# Mutating a nanobody against a putative Bacteroides transcriptional regulator

The starting design was a 117-residue nanobody that set all three of its binding loops, the CDRs, against a largely helical surface of a putative transcriptional regulator from Bacteroides. Every structure and binding outcome described here came from computation rather than experiment.

Target sequence, possibly one domain of the protein: MLTTTVHRHWYAVYVRHNTEFRVESWLREQGIEIYLPVQDVYREHAGKRIKVTKPVISGMLFVCLSRPELTIVEHAPNVHHFFSKRGTNAPLIIPDQQMADFRFMVDLSDTSILMVNEPIAPGTMVTVAKGSMQGIRGEMVKYESKYYIAVRLQELGCALVSVPVSYVRRG

Starting nanobody: QVQLVESGGGLVQPGGSLRLSCAASRSISIFAIMGWYRQAPGKERESVASHYGYGRTKYADSVKGRFTISRDNAKNTVYLQMNSLKPEDTAVYYCTTQLSLRDPPSWGQGTQVTVSS

Backbone model:
Amino acid sequence: MLTTTVHRHWYAVYVRHNTEFRVESWLREQGIEIYLPVQDVYREHAGKRIKVTKPVISGMLFVCLSRPELTIVEHAPNVHHFFSKRGTNAPLIIPDQQMADFRFMVDLSDTSILMVNEPIAPGTMVTVAKGSMQGIRGEMVKYESKYYIAVRLQELGCALVSVPVSYVRRG
Amino acid sequence: QVQLVESGGGLVQPGGSLRLSCAASRSISIFAIMGWYRQAPGKERESVASHYGYGRTKYADSVKGRFTISRDNAKNTVYLQMNSLKPEDTAVYYCTTQLSLRDPPSWGQGTQVTVSS
């Protein structure tokens, strides 16, 4: 007996600025698996420090879709288009492992994540071995004269977080 | 609404082992966070272990090396293997699931673990 399996993949989608949470809600109502990475930041407003939850990547969220579901997302309100694989019109597929590492980094980071969409040379794989961010895994890279742990998201770029070098170990 | 049902709690001697199970009423995304919390009498609820999917885990310092969280996505079940149990591990243990840390968790009813001679 042959069984047809529906393959799902993670994609990045551009949305209208400041609509990320509305698009997240709309897509969830359609039964689509979505990930909107956010971090809390502090801003001054009317002389007070307030906590604001904002997207890690402005105007972007991630969706896990089968092929037919691409059309649903393409026609969703406030959605612009999918991030394309370099040199093509095809939506970029982000491997599950990269998504898992990225989500883990976002959840554990207590400092701002820096998104970099320019090339970064490969680094040694490391794991944070102590502290509040213990367990984050990525490449140790140098960017603008500082060391970071990087998680790659294909051609979309790298998510970077600063961690004391003494807290990391190779592997 | 997902429902979570814990099992496997009980009375055990110090140094003993228990395996907790938590079954979800429906399929849970492999990227959802599943976790265990505990609350001892007179204390605040604390995180014990979290499974972030795809093999990534985090543990409270007090249980590292003794407890292991694991997950069977096909059965929509998360487990907590508790070894080398101490009286300090006595608590009600709760299972949770949430799509991300930003989302409110769903909680189980809890299962009592008592470590006593």

Residues are numbered sequentially along each chain, without an antibody numbering scheme.

In CDR1, Ser29 hydrogen-bonded to target Glu33, and Phe31 lay against target Trp10, Asp96, Met99, Ala100 and Arg103. In CDR2, Tyr52, Tyr54 and Arg56 covered the target helix that includes Asp96 and Phe104. CDR3 reached from target Asp107 across to Glu24 and Arg28, forming salt bridges with the latter two. Framework Lys64 added a hydrogen bond to target Gln134.

Each trial mutated the best design so far, called the reference, and was compared with it.

## Trial 1: Leu101Lys

Binder Leu101, in CDR3, rested against target Asp107. Following Leu101Lys, predicted binding was enhanced, and the mutant became the reference. The lysine kept that contact, while binder Ser100 settled against target Tyr35. A positive side chain probably suits an acidic neighbor better than leucine does, although no salt bridge appeared.

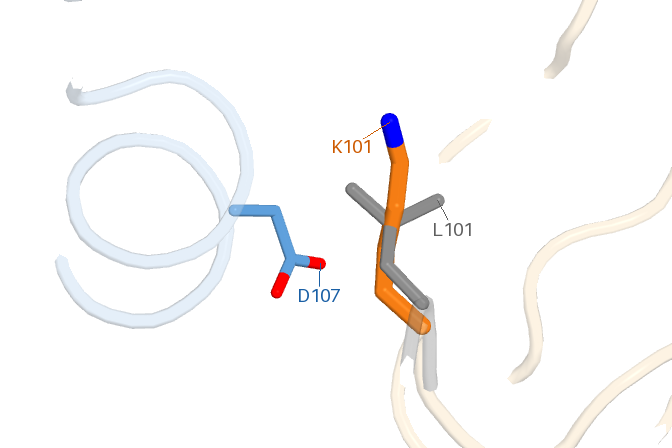
Leu101Lys beside target Asp107, with the old side chain in gray, the new one in orange and target residues in blue. In every panel, a dashed line is a polar contact in that particular model; the description keeps to bonds found in a majority of the models.

## Trial 2: Tyr52Phe

In CDR2, Tyr52 lay against target Phe104 and Asp107. Removing its hydroxyl with Tyr52Phe left the modelled hold on the target about as it was, so tyrosine stayed. Phenylalanine kept the Phe104 contact but lost Asp107, and binder Arg56 gained a contact with target Ala100. The hydroxyl apparently contributed little.

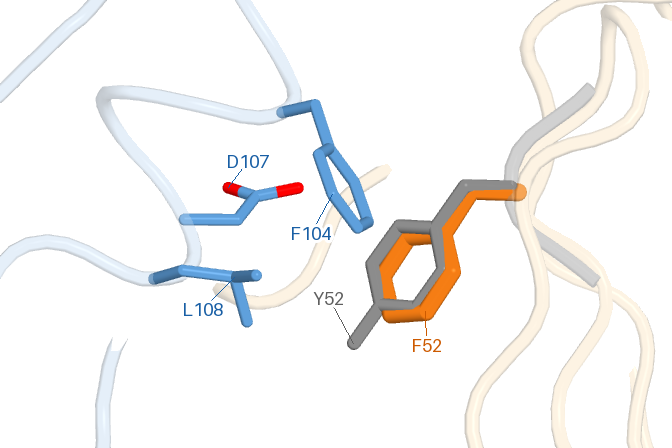
Tyr52Phe with target Phe104, Asp107 and Leu108.

## Trial 3: Gly53Ser

Gly53, also in CDR2, had no consistent contact with the target. For Gly53Ser, the computed call was no real difference, and glycine was retained. Serine just grazed target Ala100, while binder Tyr54 lost a hydrogen bond to target Asp96. There seemed to be room for a small side chain, but no net benefit from one.

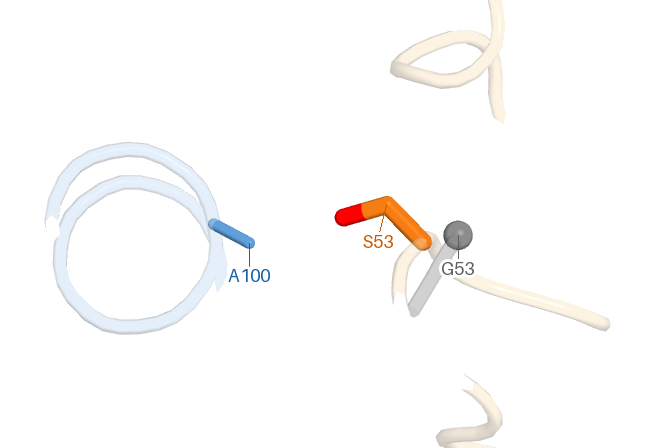
Gly53Ser near target Ala100.

## Trial 4: Arg56Trp

Arg56 of CDR2 formed a salt bridge with target Asp101 and leaned on Phe104, though it also sat near the like-charged target Arg137. In terms of predicted binding, Arg56Trp was a large step backward and was discarded. The mutant could not be placed on the target with confidence. Tryptophan cannot form a salt bridge, and its rigid bulk may fit poorly where a flexible arginine lay.

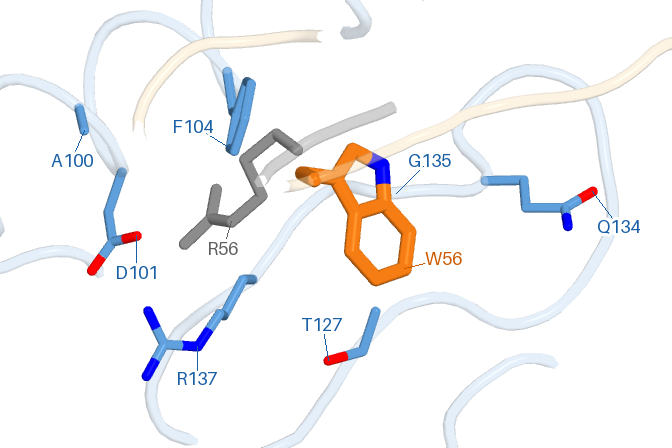
Arg56Trp among target residues including Asp101, Phe104 and Arg137.

## Trial 5: Phe31Leu

Phe31 of CDR1 nestled among target Trp10, Asp96, Met99, Ala100 and Arg103, with a backbone hydrogen bond to Arg103. When Phe31Leu was introduced, the prediction was looser binding, so phenylalanine stayed.

Leucine kept the backbone bond and reached target Tyr35, but no longer packed against Asp96 or Arg103. Binder Ile30 and Ile33 took over those contacts, while the binder's Tyr54 lost its bond to Asp96 and its Ser100 left Tyr35. A broad aromatic ring probably fills this partly hydrophobic patch better than a smaller, branched side chain.

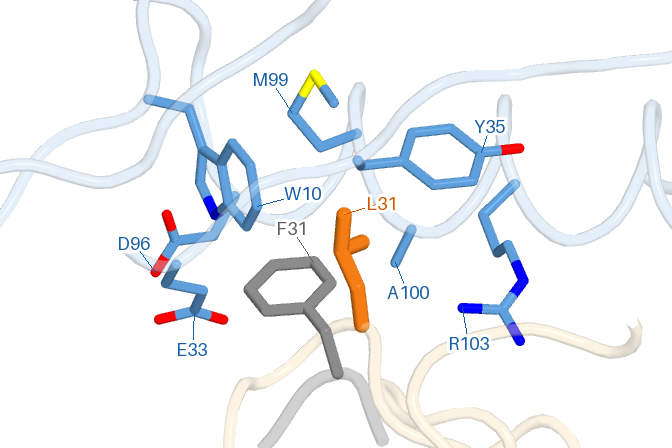
Phe31Leu with target residues including Trp10, Tyr35, Met99, Ala100 and Arg103.

## Trial 6: Ser100Pro

Ser100 of CDR3 sat against target Tyr35. Following Ser100Pro, predicted binding was sharply reduced, and the mutation was dropped. No reliable binding arrangement emerged. Proline restricts the backbone and removes its amide hydrogen, so it may have distorted a loop that carries several contacts.

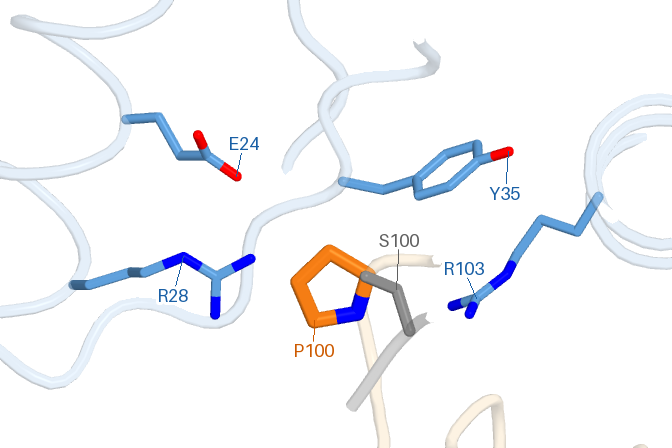
Ser100Pro with target Glu24, Arg28, Tyr35 and Arg103.

## Trial 7: Ile33Val

Binder Ile33, in CDR1, only brushed target Asp107. Ile33Val, which removes a single carbon, left the modelled hold far looser and was not kept. Valine still brushed Asp107, and binder Ser100 lost its contact with target Tyr35. These changes hardly explain so large an effect. One possibility is that isoleucine supports the binder's own loops.

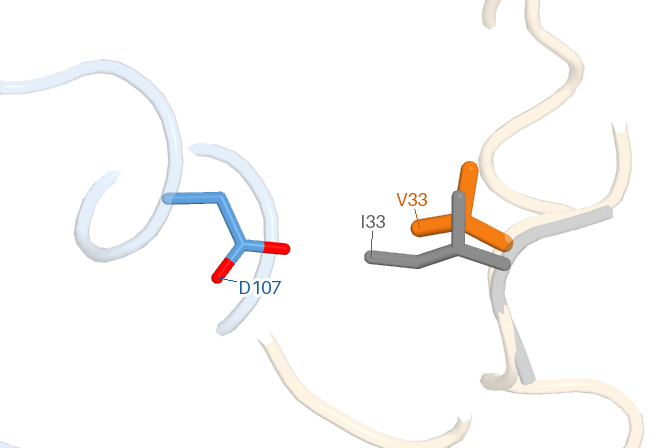
Ile33Val near target Asp107.

## Trial 8: Tyr54Trp

Tyr54 of CDR2 packed against target Asp96 and Ala100 and hydrogen-bonded to Asp96. Tyr54Trp drew a computed call of worse, so the reference stood. Tryptophan kept the packing and extended it to target Gln97, but made no hydrogen bond. The extra ring surface apparently did not make up for a hydroxyl placed to meet the aspartate.

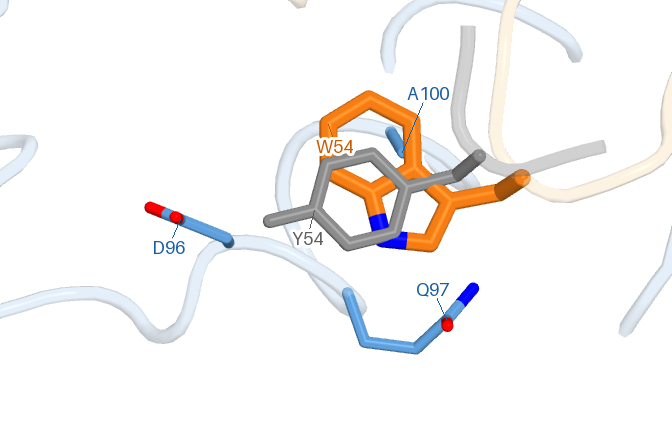
Tyr54Trp with target Asp96, Gln97 and Ala100.

## Trial 9: Tyr52His

The reference still had Tyr52 lying against target Phe104 and Asp107. In terms of predicted binding, Tyr52His was an improvement, and it joined Lys101 in the new reference.

Histidine preserved both contacts and added a hydrogen bond to Asp107. Binder Arg56 also gained a contact with target Ala100, but it had done so with Phe52 to no benefit. The hydrogen bond is therefore the likelier cause: histidine offers a flat face to Phe104 and a polar nitrogen to the aspartate.

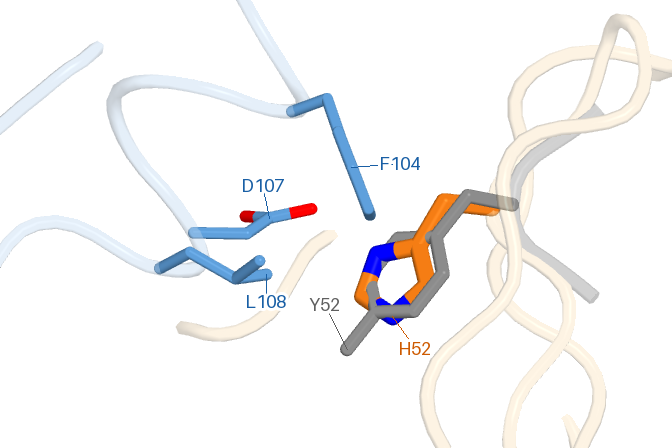
Tyr52His with target Phe104, Asp107 and Leu108.

## Trial 10: Ile33Asn

Ile33 of CDR1 remained in light contact with target Asp107. With Ile33Asn introduced, the prediction was much looser binding, and isoleucine was retained. The model found no convincing placement for this mutant. A polar amide might have seemed a natural partner for the aspartate, but the result again suggested a need for hydrophobic bulk within the binder.

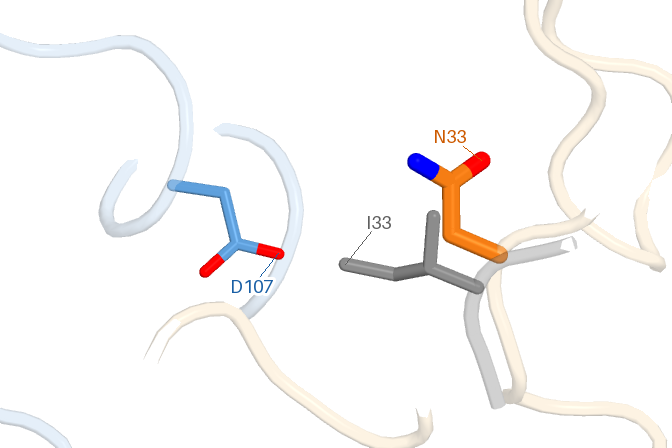
Ile33Asn near target Asp107.

## Trial 11: Arg102Tyr

Arg102 of CDR3 lay against target Phe21 and Val38 and formed a salt bridge with Glu24, close to the positive target Arg28. Following Arg102Tyr, predicted binding was essentially unaltered, so the reference did not change.

Tyrosine gave up Phe21 and the salt bridge, packed along target Val38, Gln39 and Asp40, and hydrogen-bonded to the Asp40 backbone. These contacts, together with relief from charge repulsion, may have balanced the losses.

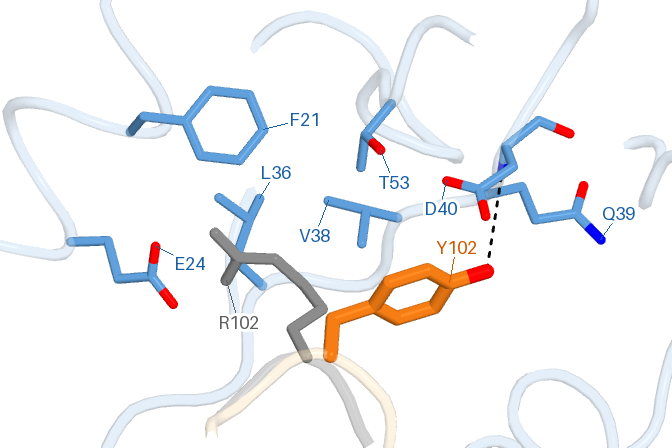
Arg102Tyr with target residues including Phe21, Glu24, Val38, Gln39 and Asp40.

## Trial 12: Ser100Ala

Binder Ser100 touched target Tyr35 without hydrogen-bonding to the target. Ser100Ala left the computed hold much as it was and was not carried forward. Alanine made the same contact, suggesting that small size and an ordinary backbone mattered more than the hydroxyl.

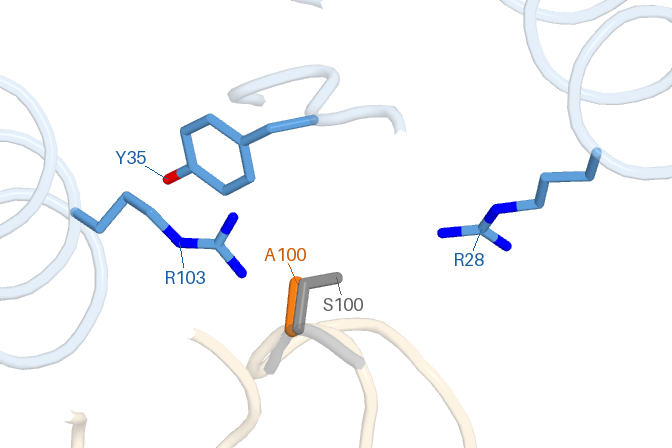
Ser100Ala with target Arg28, Tyr35 and Arg103.

## Trial 13: Ser29Thr

Ser29 of CDR1 hydrogen-bonded to target Glu33. The predicted call on Ser29Thr was no appreciable difference, and serine stayed. Threonine kept the bond and added some packing against the glutamate. Both residues supply a hydroxyl, and the extra methyl group seemed to count for little.

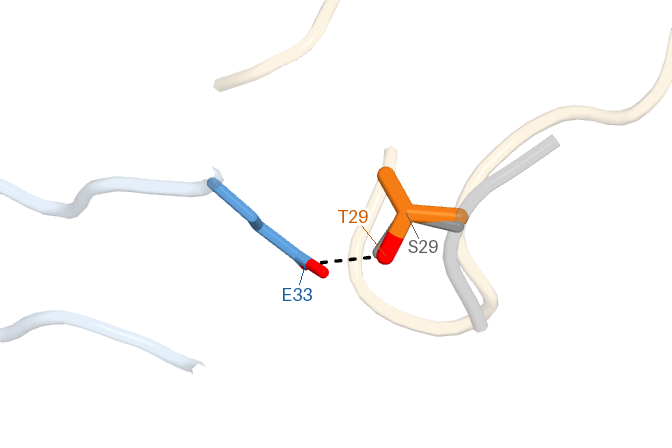
Ser29Thr beside target Glu33.

## Trial 14: Ile33Thr

Binder Ile33 sat at the fringe of target Asp107. In terms of modelled binding, Ile33Thr was a major step backward and was set aside.

Threonine made no lasting target contact. Binder His52 lost both its packing and its hydrogen bond with Asp107, and binder Phe31 lost its backbone bond to target Arg103, although binder Arg56 gained a contact with target Arg137. Valine, asparagine and threonine are all smaller and less hydrophobic than isoleucine, which fits the inference that Ile33 holds neighboring residues in position.

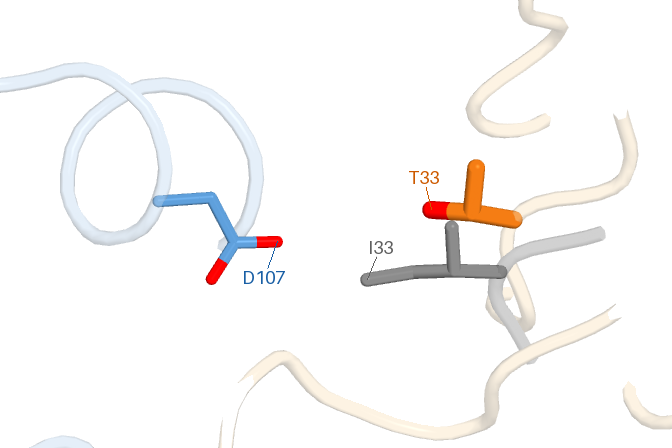
Ile33Thr near target Asp107.

## Trial 15: Arg102Lys

Binder Arg102 paired with target Glu24 and touched Phe21 and Val38, with Arg28 nearby. When Arg102Lys was introduced, the prediction was tighter binding, and this design, also carrying His52 and Lys101, became the reference.

Lysine kept the salt bridge and both hydrophobic contacts and added target Leu36, though it remained near Arg28. Its slimmer tip may let the chain settle more closely onto the hydrophobic patch. Whereas tyrosine had traded one set of contacts for another, lysine extended the existing set.

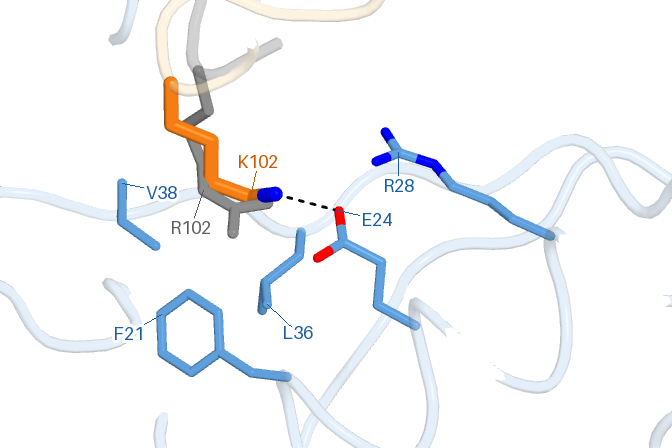
Arg102Lys with target Phe21, Glu24, Arg28, Leu36 and Val38.

## Trial 16: Asp103Gly

Asp103 of CDR3 formed a salt bridge with target Arg28, while lying near the like-charged target Glu24. Following Asp103Gly, predicted binding was greatly reduced, so aspartate was kept.

Glycine had no stable target contact. Binder Lys101 gained a backbone bond to target Asp107, and binder Lys102 gained a salt bridge with target Asp40 but left Phe21. The binder's Ser100 lost target Tyr35, and its Phe31 lost the bond to target Arg103. The missing salt bridge, added flexibility, or both may have let CDR3 shift.

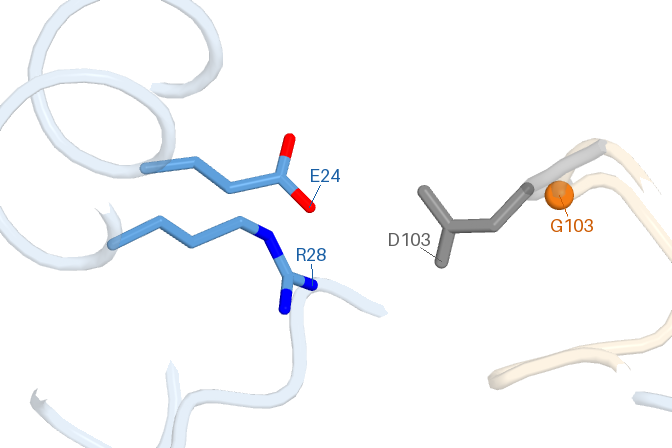
Asp103Gly with target Glu24 and Arg28.

## Trial 17: Ser100Arg

The only target contact of binder Ser100 was Tyr35. Ser100Arg left the modelled hold looser and was not adopted.

Arginine kept Tyr35, formed a salt bridge with target Glu24 and bonded to the target Leu36 backbone, but approached the positive Arg28. Binder Arg56, Lys101 and Lys102 also gained contacts. However, binder His52 lost its grip on target Asp107, and binder Phe31 lost its bond to target Arg103. Fitting a long, charged residue where serine or alanine sufficed probably displaced more valuable interactions.

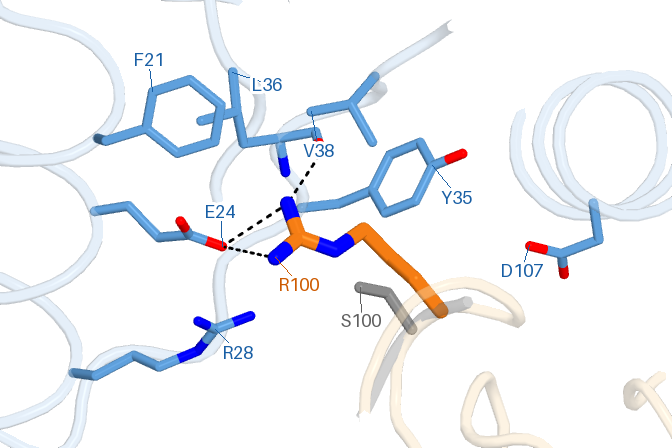
Ser100Arg with target residues including Glu24, Arg28, Tyr35 and Leu36.

## Trial 18: Asp103Ser

Binder Asp103 was still paired with target Arg28, near Glu24. For Asp103Ser, the computed call was far worse, and the reference stood.

Serine made no consistent target contact. Binder Lys101 and Lys102 gained the same bonds as with glycine, while the binder's Phe31 lost its bond to target Arg103 and its His52 parted from target Asp107. Because serine is less flexible than glycine yet also fared badly, the missing negative charge is the likelier shared cause.

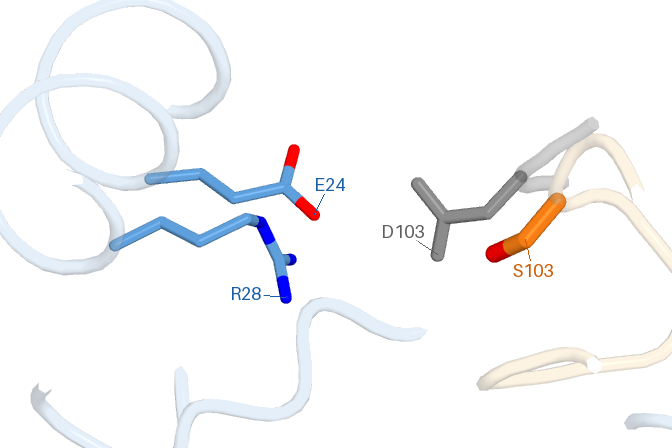
Asp103Ser with target Glu24 and Arg28.

## The final design

The best design overall combined Tyr52His, Leu101Lys and Arg102Lys. It was predicted to bind far better than the starting nanobody, with a confidently modelled interface.

Final nanobody: QVQLVESGGGLVQPGGSLRLSCAASRSISIFAIMGWYRQAPGKERESVASHHGYGRTKYADSVKGRFTISRDNAKNTVYLQMNSLKPEDTAVYYCTTQLSKKDPPSWGQGTQVTVSS

In this complex, binder Lys101 also hydrogen-bonded to the backbone of target Val106. Binder Lys58 touched target Leu108 and bonded to the Ser132 backbone, and binder Leu99 packed against target Arg28 and made a backbone bond to target Arg103.

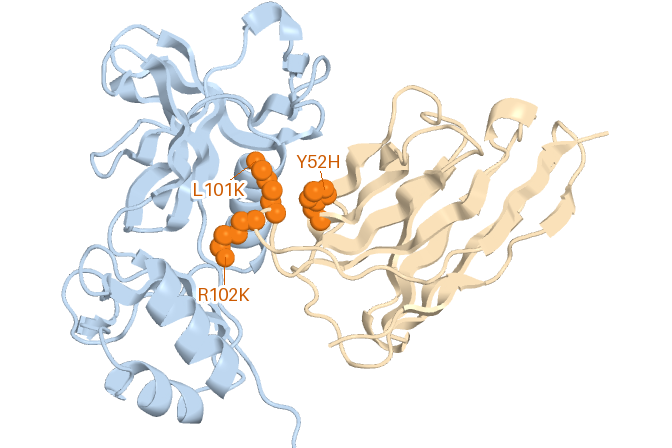
The whole final complex, with the target in pale blue, the binder in pale orange and side chains that differ from the start as orange spheres.

## What this target wants from a binder

Along the target surface from Asp96 to Asp107, the predictions favor rings paired with well-placed polar groups. On the binder, that means phenylalanine at 31 against target Trp10 and Met99, tyrosine at 54 for Asp96, arginine at 56 for Asp101, and histidine at 52 and lysine at 101 beside Asp107.

Around target Glu24 and Arg28, they favor complementary charges: binder Lys102 to meet Glu24 while lying across Phe21, Leu36 and Val38, and binder Asp103 to meet Arg28. They also favor keeping binder Ile33, despite its slight contact, and a small residue at 100. Serine and threonine served equally at 29, as did glycine and serine at 53.

The predictions argue against tryptophan at binder positions 54 or 56, leucine at 31, smaller or polar residues at 33, proline or arginine at 100, and removing the charge at 103. In these models, new contacts helped only when the important existing ones survived.